# Nanobody design against an archaeal putative zinc ribbon domain-containing protein

Target sequence: MVDCESCGMPMEKLGDFGGGKMENRFCVHCCDGEGNLKSREEVRSGMARFMMSPEGETMLGRKIESIEEAEKLAEAHMSNMPAWKD

Starting nanobody binder, numbered sequentially along the chain: QVQLVESGGGLVQTGDSLRLSCAASGRTSSIYLMGWFRQAPGKERELVAAILKLFSATYYADFAKGRFTISRDNAKNMLYLRMSSLKPEDTAVYYCAASRKNRYSSRPEDYDYWGQGTQVTVSS

The predicted pose of the binder on its target:
Amino acid sequence: MVDCESCGMPMEKLGDFGGGKMENRFCVHCCDGEGNLKSREEVRSGMARFMMSPEGETMLGRKIESIEEAEKLAEAHMSNMPAWKD
Amino acid sequence: QVQLVESGGGLVQTGDSLRLSCAASGRTSSIYLMGWFRQAPGKERELVAAILKLFSATYYADFAKGRFTISRDNAKNMLYLRMSSLKPEDTAVYYCAASRKNRYSSRPEDYDYWGQGTQVTVSS
Repeated sequence: MVDCESCGMPMEKLGDFGGGKMENRFCVHCCDGEGNLKSREEVRSGMARFMMSPEGETMLGRKIESIEEAEKLAEAHMSNMPAWKD
Repeated sequence: QVQLVESGGGLVQTGDSLRLSCAASGRTSSIYLMGWFRQAPGKERELVAAILKLFSATYYADFAKGRFTISRDNAKNMLYLRMSSLKPEDTAVYYCAASRKNRYSSRPEDYDYWGQGTQVTVSS
């Protein structure tokens, strides 16, 4: 099991990997249908939506109440990820 | 497997500050949740604070809010708990714990790995 280098989510099964390719550094959620990494803004928006979803609420153990808060947290997190750190 | 070793406990006075450290070794890349628990004599083990790897989200028990700060140094595989404004009721054995699950939990049974504990004693 490895972590997505874009968002940090664990990848175990083939379907977790972008494009269904076990060698991909990025997960299915951070990639387009061909397994290529999405833009930074697309990944941030997806991360923010996940954080506000029922699944995100369960993982976090609390509800993020605004999209502005979620995007701020997502951006801060991405700044530390191998794919996005400056 | 994962080994956790706590340090930094000791005897302090009411109002003092103390920093606990937890060194993690082994297969630490599979750890997504880490936390500090404490257990006073005759009481059940209770969550003090936790940190989730994703988003570095932090969680605190009500008694810890405003006084304690959890942090993690991923490069050094270290977990810290900075405790300030300590009170006699904070006297307990403090345990470092880790979970392979990528989700927050305050329940001890959801943590897979535990340290041996470090004693914190706060005198009047």

All structures and changes in binding came from a computational model, and none was measured.

1. Mutating binder arginine 103 to lysine was predicted to be neutral for binding. Both side chains rested against target Met59 from CDR3, which suggested that either long, positively charged residue could serve here. The starting design remained the current lead.

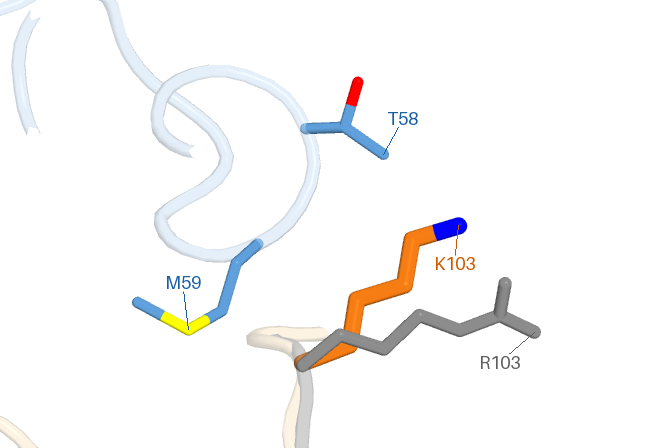
Arginine 103 to lysine beside target Thr58 and Met59, with the old side chain gray, the new one orange and target residues blue. Each close-up shows one of several predicted models, with close polar atoms joined by dashes; the text follows the consensus of the predictions, so the two can differ.

2. Carrying tyrosine 32 to asparagine and phenylalanine 55 to leucine, the binder was predicted to bind worse than the current lead. In CDR1, Tyr32 had hydrogen-bonded to target Asp3 and lain against Met1, Asp3 and Pro10, whereas Asn32 only grazed Met1 and Pro10. In CDR2, Leu55 kept target Met51 and His77 and added Leu60, but lost Met47, Met59 and the backbone hydrogen bond to His77. Losing either aromatic ring could have been responsible.

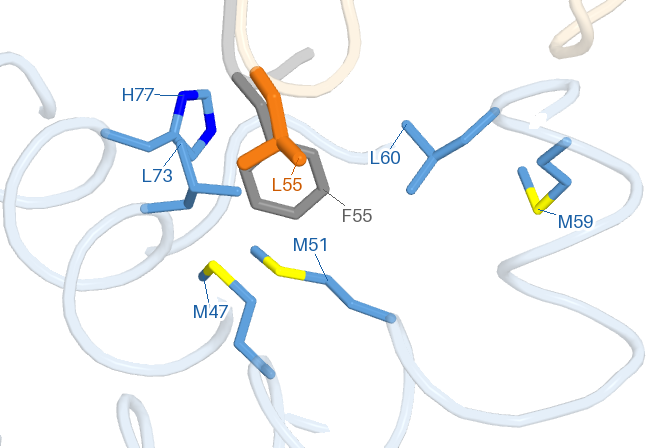
Phenylalanine 55 to leucine among target Met47, Met51, Met59, Leu60 and His77.

3. The variant combining serine 29 to tyrosine with leucine 54 to glycine was expected to bind less tightly than the current lead. Tyr29 in CDR1 lost serine's faint contact with target Asp3. Leu54 in CDR2 had sat against target Gly8, Met9, Met59 and His77, while glycine merely brushed Leu60. That lost packing seemed the likelier cause, although the mutations were not separated.

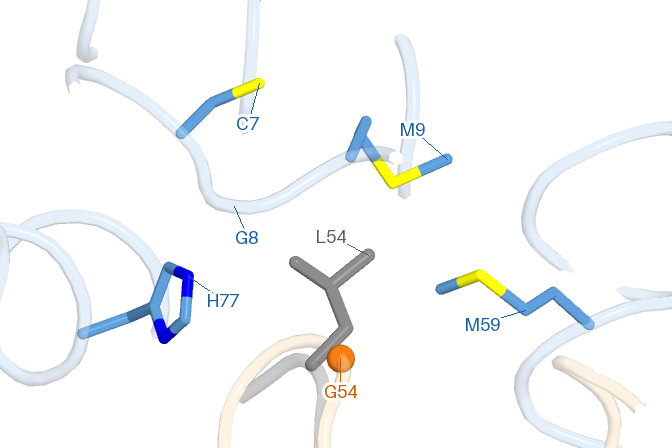
Leucine 54 to glycine near target Gly8, Met9, Met59 and His77.

4. The modelled outcome of leucine 54 to lysine was a greatly destabilized complex. No reliable bound arrangement emerged, so the new contacts were unknown. Leucine had occupied a largely nonpolar patch that included target Met9 and Met59, where burying a charge would probably have been costly.

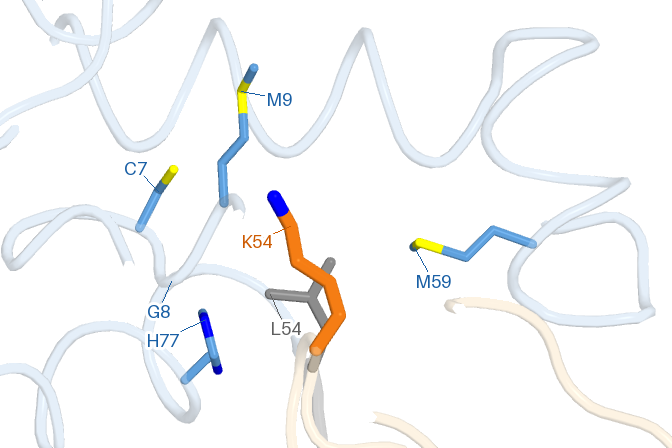
Leucine 54 to lysine near target Gly8, Met9, Met59 and His77.

5. As a result of tyrosine 59 to asparagine, predicted affinity rose, and this variant became the current lead. The smaller CDR2 residue gave up packing against target Leu60 but still hydrogen-bonded to its backbone. Binder Thr58 gained a backbone hydrogen bond to target Arg62, and binder Tyr104 reached target Gly61. Removing the ring may have let neighboring residues settle closer to the target.

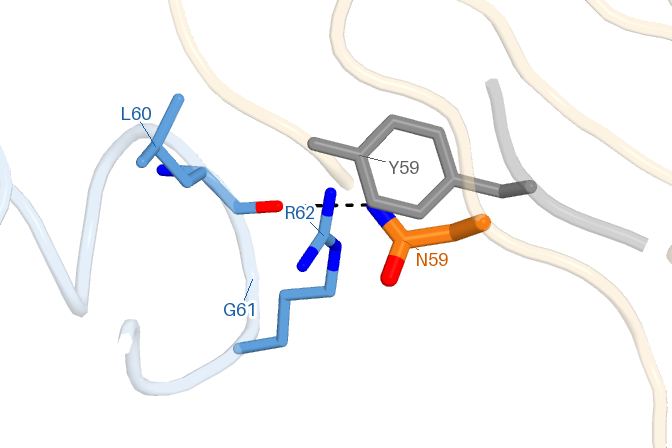
Tyrosine 59 to asparagine alongside target Leu60, Gly61 and Arg62.

6. When tyrosine 32 to tryptophan and phenylalanine 55 to serine were applied, binding was predicted to weaken sharply. The binder could not be placed with confidence. Tryptophan lacked the hydroxyl suited to bonding with target Asp3, and serine was small and polar for the site formed by target Met47, Met51 and His77. Either mismatch could have contributed.

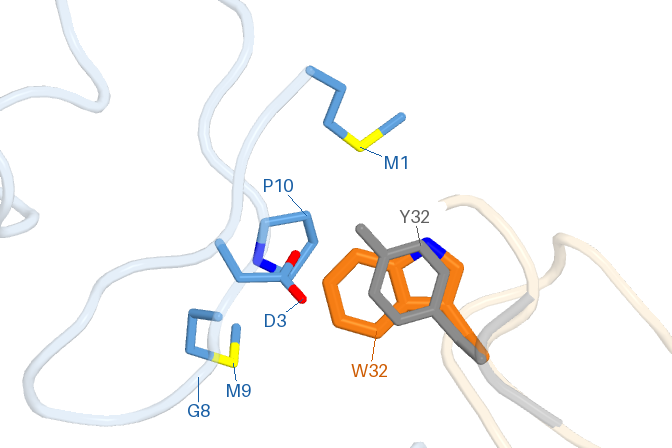
Tyrosine 32 to tryptophan, overlaid on the earlier design's pose, near target Met1, Asp3 and Pro10.

7. Alanine 57 to methionine together with arginine 103 to lysine was computed to be favorable for binding, and both entered the current lead. Ala57 in CDR2 had scarcely reached target Leu60, whereas methionine lay against Leu60 and Arg62. Binder Phe55 also gained target Leu60, while binder Leu54 lost target Met59 and Lys103 only skimmed it. Because the lysine alone had been neutral in variant 1, the longer nonpolar side chain at 57 probably supplied the gain.

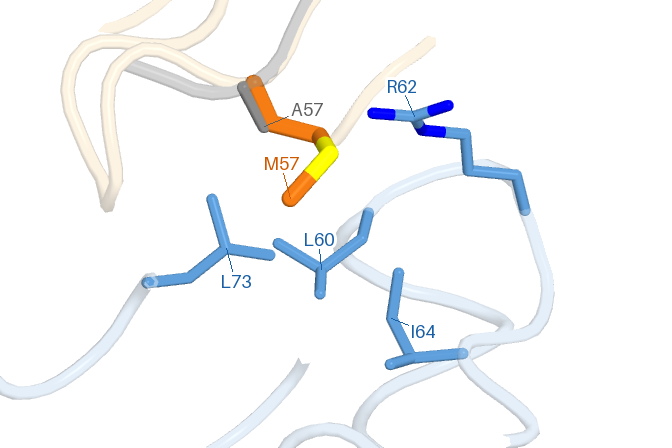
Alanine 57 to methionine with target Leu60, Arg62, Ile64 and Leu73.

8. Carrying asparagine 102 to alanine, the binder was expected to bind like the current lead, which was retained. Both residues met target Pro10 from CDR3, so the asparagine amide apparently added little.

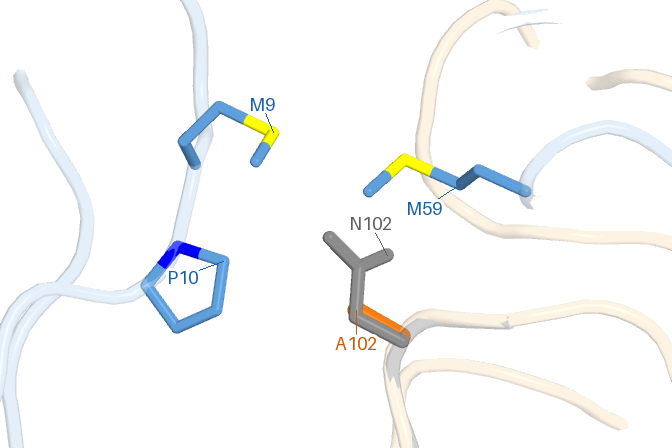
Asparagine 102 to alanine beside target Met9, Pro10 and Met59.

9. The variant pairing phenylalanine 55 to alanine with methionine 57 to tryptophan was predicted to bind less tightly than the current lead. Ala55 kept its packing and backbone hydrogen bond with target His77 but lost Met47, Met51, Leu60 and Ala74. Trp57 extended its contacts to target Ile64 and Leu73 and hydrogen-bonded to the Leu60 backbone. These additions may have failed to offset the missing phenyl ring, though the tryptophan's own effect was unresolved.

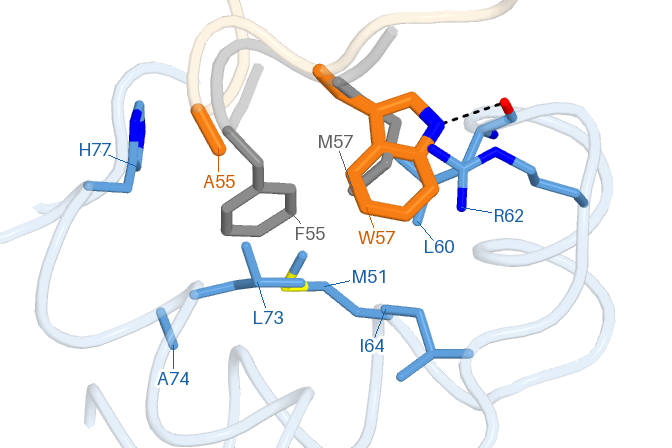
Phenylalanine 55 to alanine and methionine 57 to tryptophan among target Met51, Leu60, Arg62, Ile64, Leu73 and His77.

10. The computed outcome of tyrosine 104 to leucine was a much less stable complex. This CDR3 position kept its backbone-to-backbone hydrogen bond with target Met59 and its contact with Leu60, but lost Gly61. Binder Leu52 and Asn59 also lost their holds on target Leu60, and binder Asn102 shifted from target Pro10 to Met59. The tyrosine therefore seemed to organize the surrounding interface in a way that leucine could not.

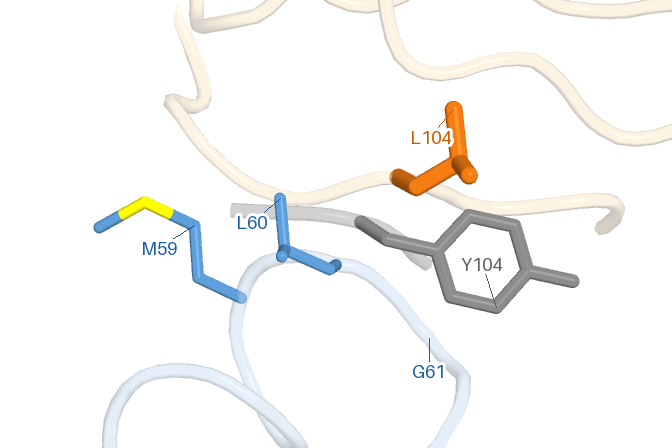
Tyrosine 104 to leucine against target Met59, Leu60 and Gly61.

11. As a result of leucine 54 to glycine and asparagine 59 to serine, predicted affinity fell steeply. Gly54 lost target Met9 and only brushed Leu60 and His77, while the shorter Ser59 no longer bonded to the target Leu60 backbone. Binder Phe55 and Met57 picked up other contacts, apparently without making up for those losses. Neither mutation could be blamed individually.

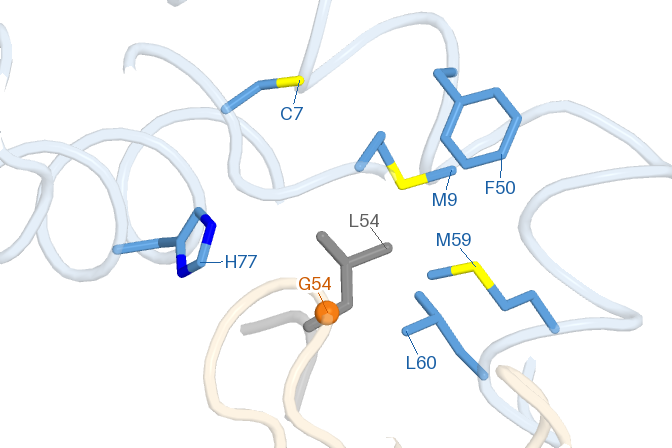
Leucine 54 to glycine near target Met9, Met59, Leu60 and His77.

12. When tyrosine 32 to asparagine was applied alone, binding was expected to weaken. The hydrogen bond and packing with target Asp3 disappeared, and contact with target Met1 and Pro10 became marginal. Asparagine could form hydrogen bonds but was probably too short to do so here. This mutation could thus have explained at least part of the loss in variant 2.

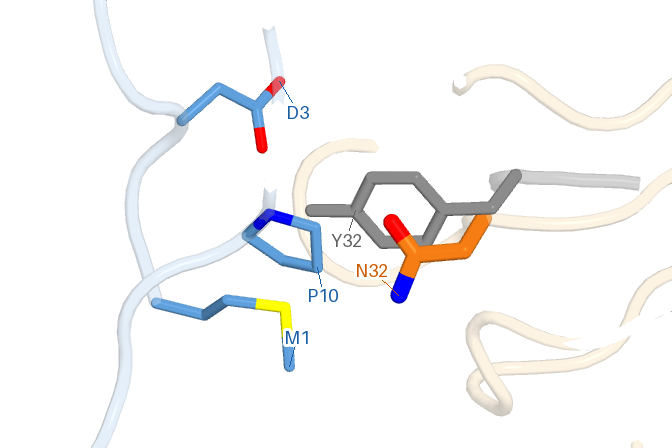
Tyrosine 32 to asparagine beside target Met1, Asp3 and Pro10.

13. Tyrosine 32 to arginine with threonine 58 to isoleucine was predicted to be unfavorable for binding. Arg32 formed a salt bridge with target Asp3 but lost the ring's packing against Met1, Asp3 and Pro10. In CDR2, Ile58 hardly touched target Arg62, like the threonine in the current lead. The charge pair may have been a poor exchange for the ring, although a cost from isoleucine could not be excluded.

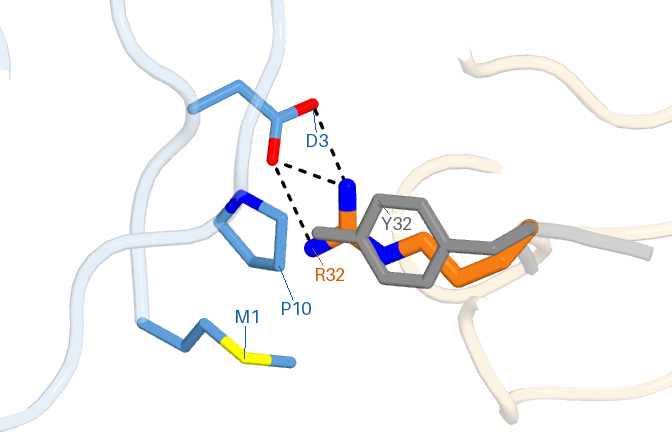
Tyrosine 32 to arginine beside target Met1, Asp3 and Pro10.

14. Carrying threonine 58 to aspartate, the binder was modelled as binding about as well as the current lead, and the mutation was not kept. A glancing contact with target Arg62 became a salt bridge and a backbone hydrogen bond, so the contacts did not explain the result. The cost of stripping water from the charges may have cancelled the benefit.

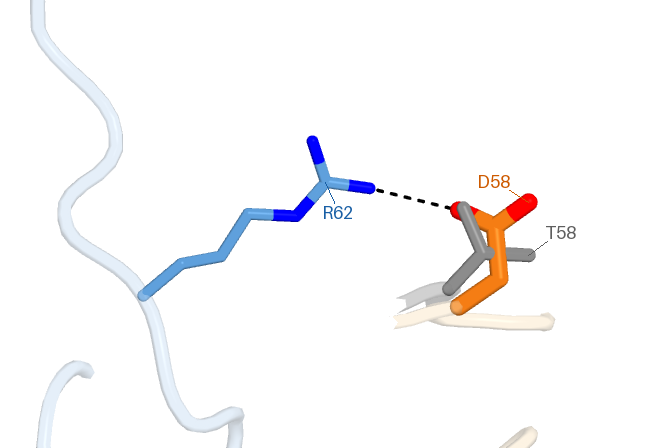
Binder threonine 58 to aspartate next to target Arg62.

15. The variant with asparagine 102 to tryptophan and tyrosine 104 to serine was expected to bind far less tightly than the current lead. Its position on the target was uncertain. Serine removed the ring from a residue that had lain against target Leu60 and Gly61, a plausible cause given variant 10. Tryptophan might also have crowded target Pro10.

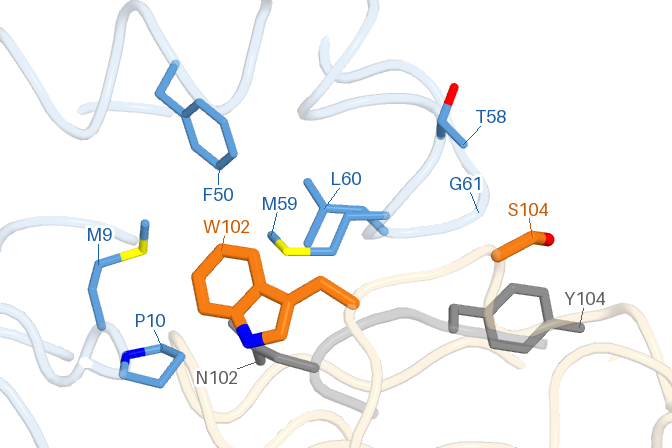
Asparagine 102 to tryptophan and tyrosine 104 to serine near target Met9, Pro10, Met59, Leu60 and Gly61.

16. The predicted outcome of asparagine 102 to aspartate was a destabilized complex. Packing against target Pro10 persisted, so the contacts offered no explanation. Since aspartate resembled asparagine in shape and alanine had been tolerated, the likely penalty was a negative charge beside a nonpolar surface.

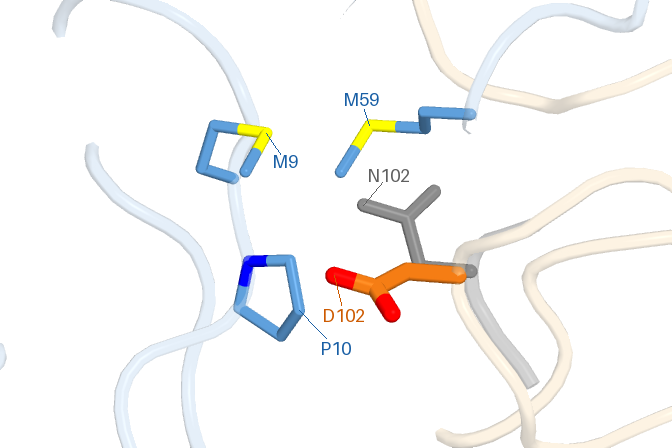
Asparagine 102 to aspartate beside target Met9, Pro10 and Met59.

17. As a result of tyrosine 32 to methionine, computed affinity dropped. Methionine still met target Pro10 but lost Met1 and Asp3, including the hydrogen bond. Together with the other substitutions here, this suggested that the site favored tyrosine's combination of a flat ring and a hydroxyl.

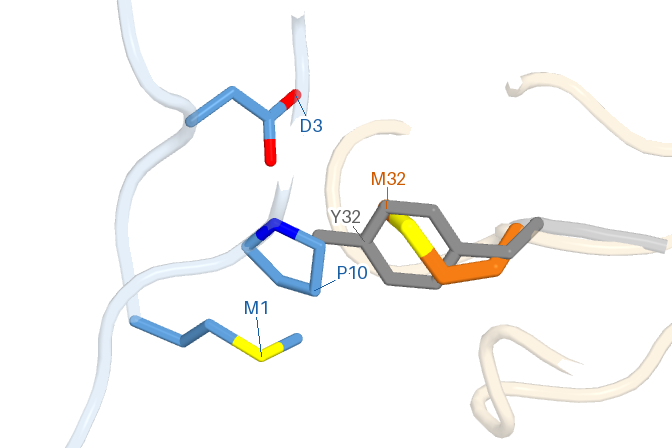
Tyrosine 32 to methionine beside target Met1, Asp3 and Pro10.

18. When methionine 57 to alanine and lysine 103 to tyrosine were applied, binding was predicted to weaken. Ala57 lost target Arg62 and scarcely reached Leu60, which also slipped away from binder Leu52 and Phe55. Binder Tyr103 and Leu54 gained packing against target Met59. The result fitted a role for Met57 in a nonpolar cluster around target Leu60, though Tyr103 was never tested alone.

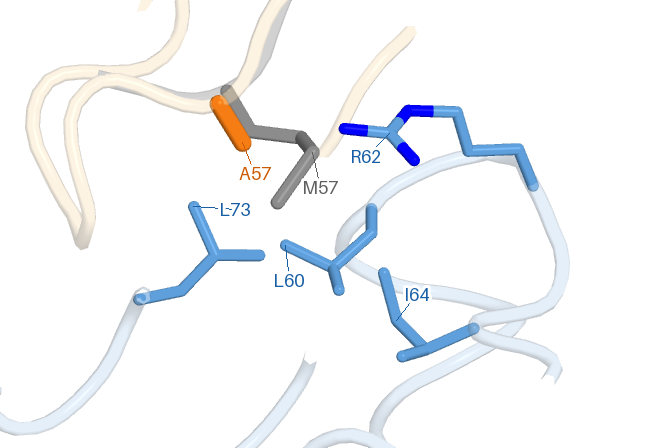
Methionine 57 to alanine with target Leu60, Arg62, Ile64 and Leu73.

19. Asparagine 102 to methionine was predicted to be favorable for binding and joined the current lead. Methionine kept target Pro10 and also reached Met9, while binder Leu54 regained target His77. A flexible nonpolar side chain probably suited this patch because it covered surface beyond alanine's reach without bringing aspartate's charge.

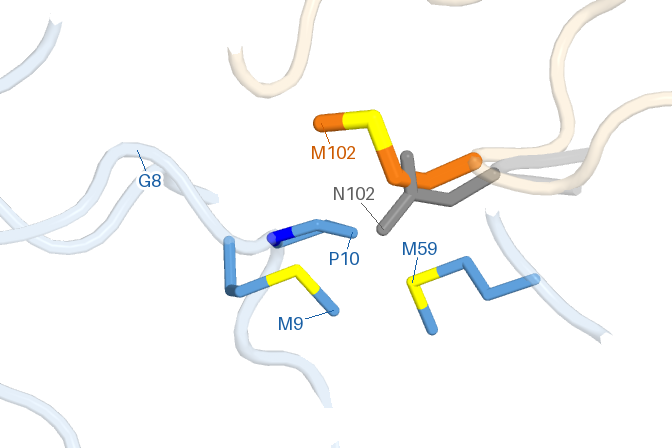
Asparagine 102 to methionine near target Gly8, Met9, Pro10 and Met59.

Variant 19 was the best design overall, with a confidently modelled interface and far better predicted binding than the starting nanobody. It carried tyrosine 59 to asparagine, alanine 57 to methionine, arginine 103 to lysine and asparagine 102 to methionine.

Final sequence: QVQLVESGGGLVQTGDSLRLSCAASGRTSSIYLMGWFRQAPGKERELVAAILKLFSMTNYADFAKGRFTISRDNAKNMLYLRMSSLKPEDTAVYYCAASRKMKYSSRPEDYDYWGQGTQVTVSS

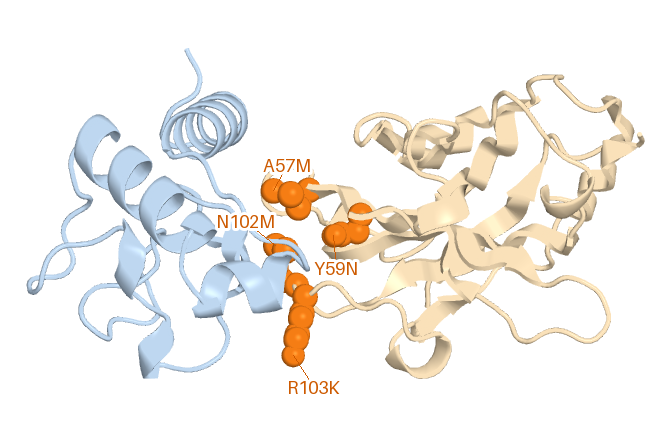
The final complex, with the target pale blue, the binder pale orange and the side chains that differ from the start as orange spheres.

Overall, the predictions favored a largely nonpolar interface built on three aromatic binder residues. Tyr32 combined packing against target Pro10 with a hydrogen bond to Asp3, which also formed a salt bridge with the unmutated binder Lys53. Phe55 fitted among target Met47, Met51, Leu60, Ala74 and His77. Tyr104 lay against target Leu60 and Gly61 while pairing backbones with target Met59.

Around these, the predictions favored sizable nonpolar side chains: Leu54 at target Met9 and His77, Met57 at target Leu60 and Arg62, and Met102 at target Met9 and Pro10. At binder position 59 they preferred a compact asparagine that still reached the target Leu60 backbone. Binder position 103 accepted arginine or lysine, and position 58 threonine or aspartate.

The predictions argued against replacing the three aromatic residues, putting lysine at 54 or putting aspartate at 102. Shrinking 54 or 57 also looked costly, although that evidence, like the evidence for Phe55, came from paired mutations. New salt bridges to target Asp3 or Arg62 were not enough to improve predicted binding in the variants that formed them.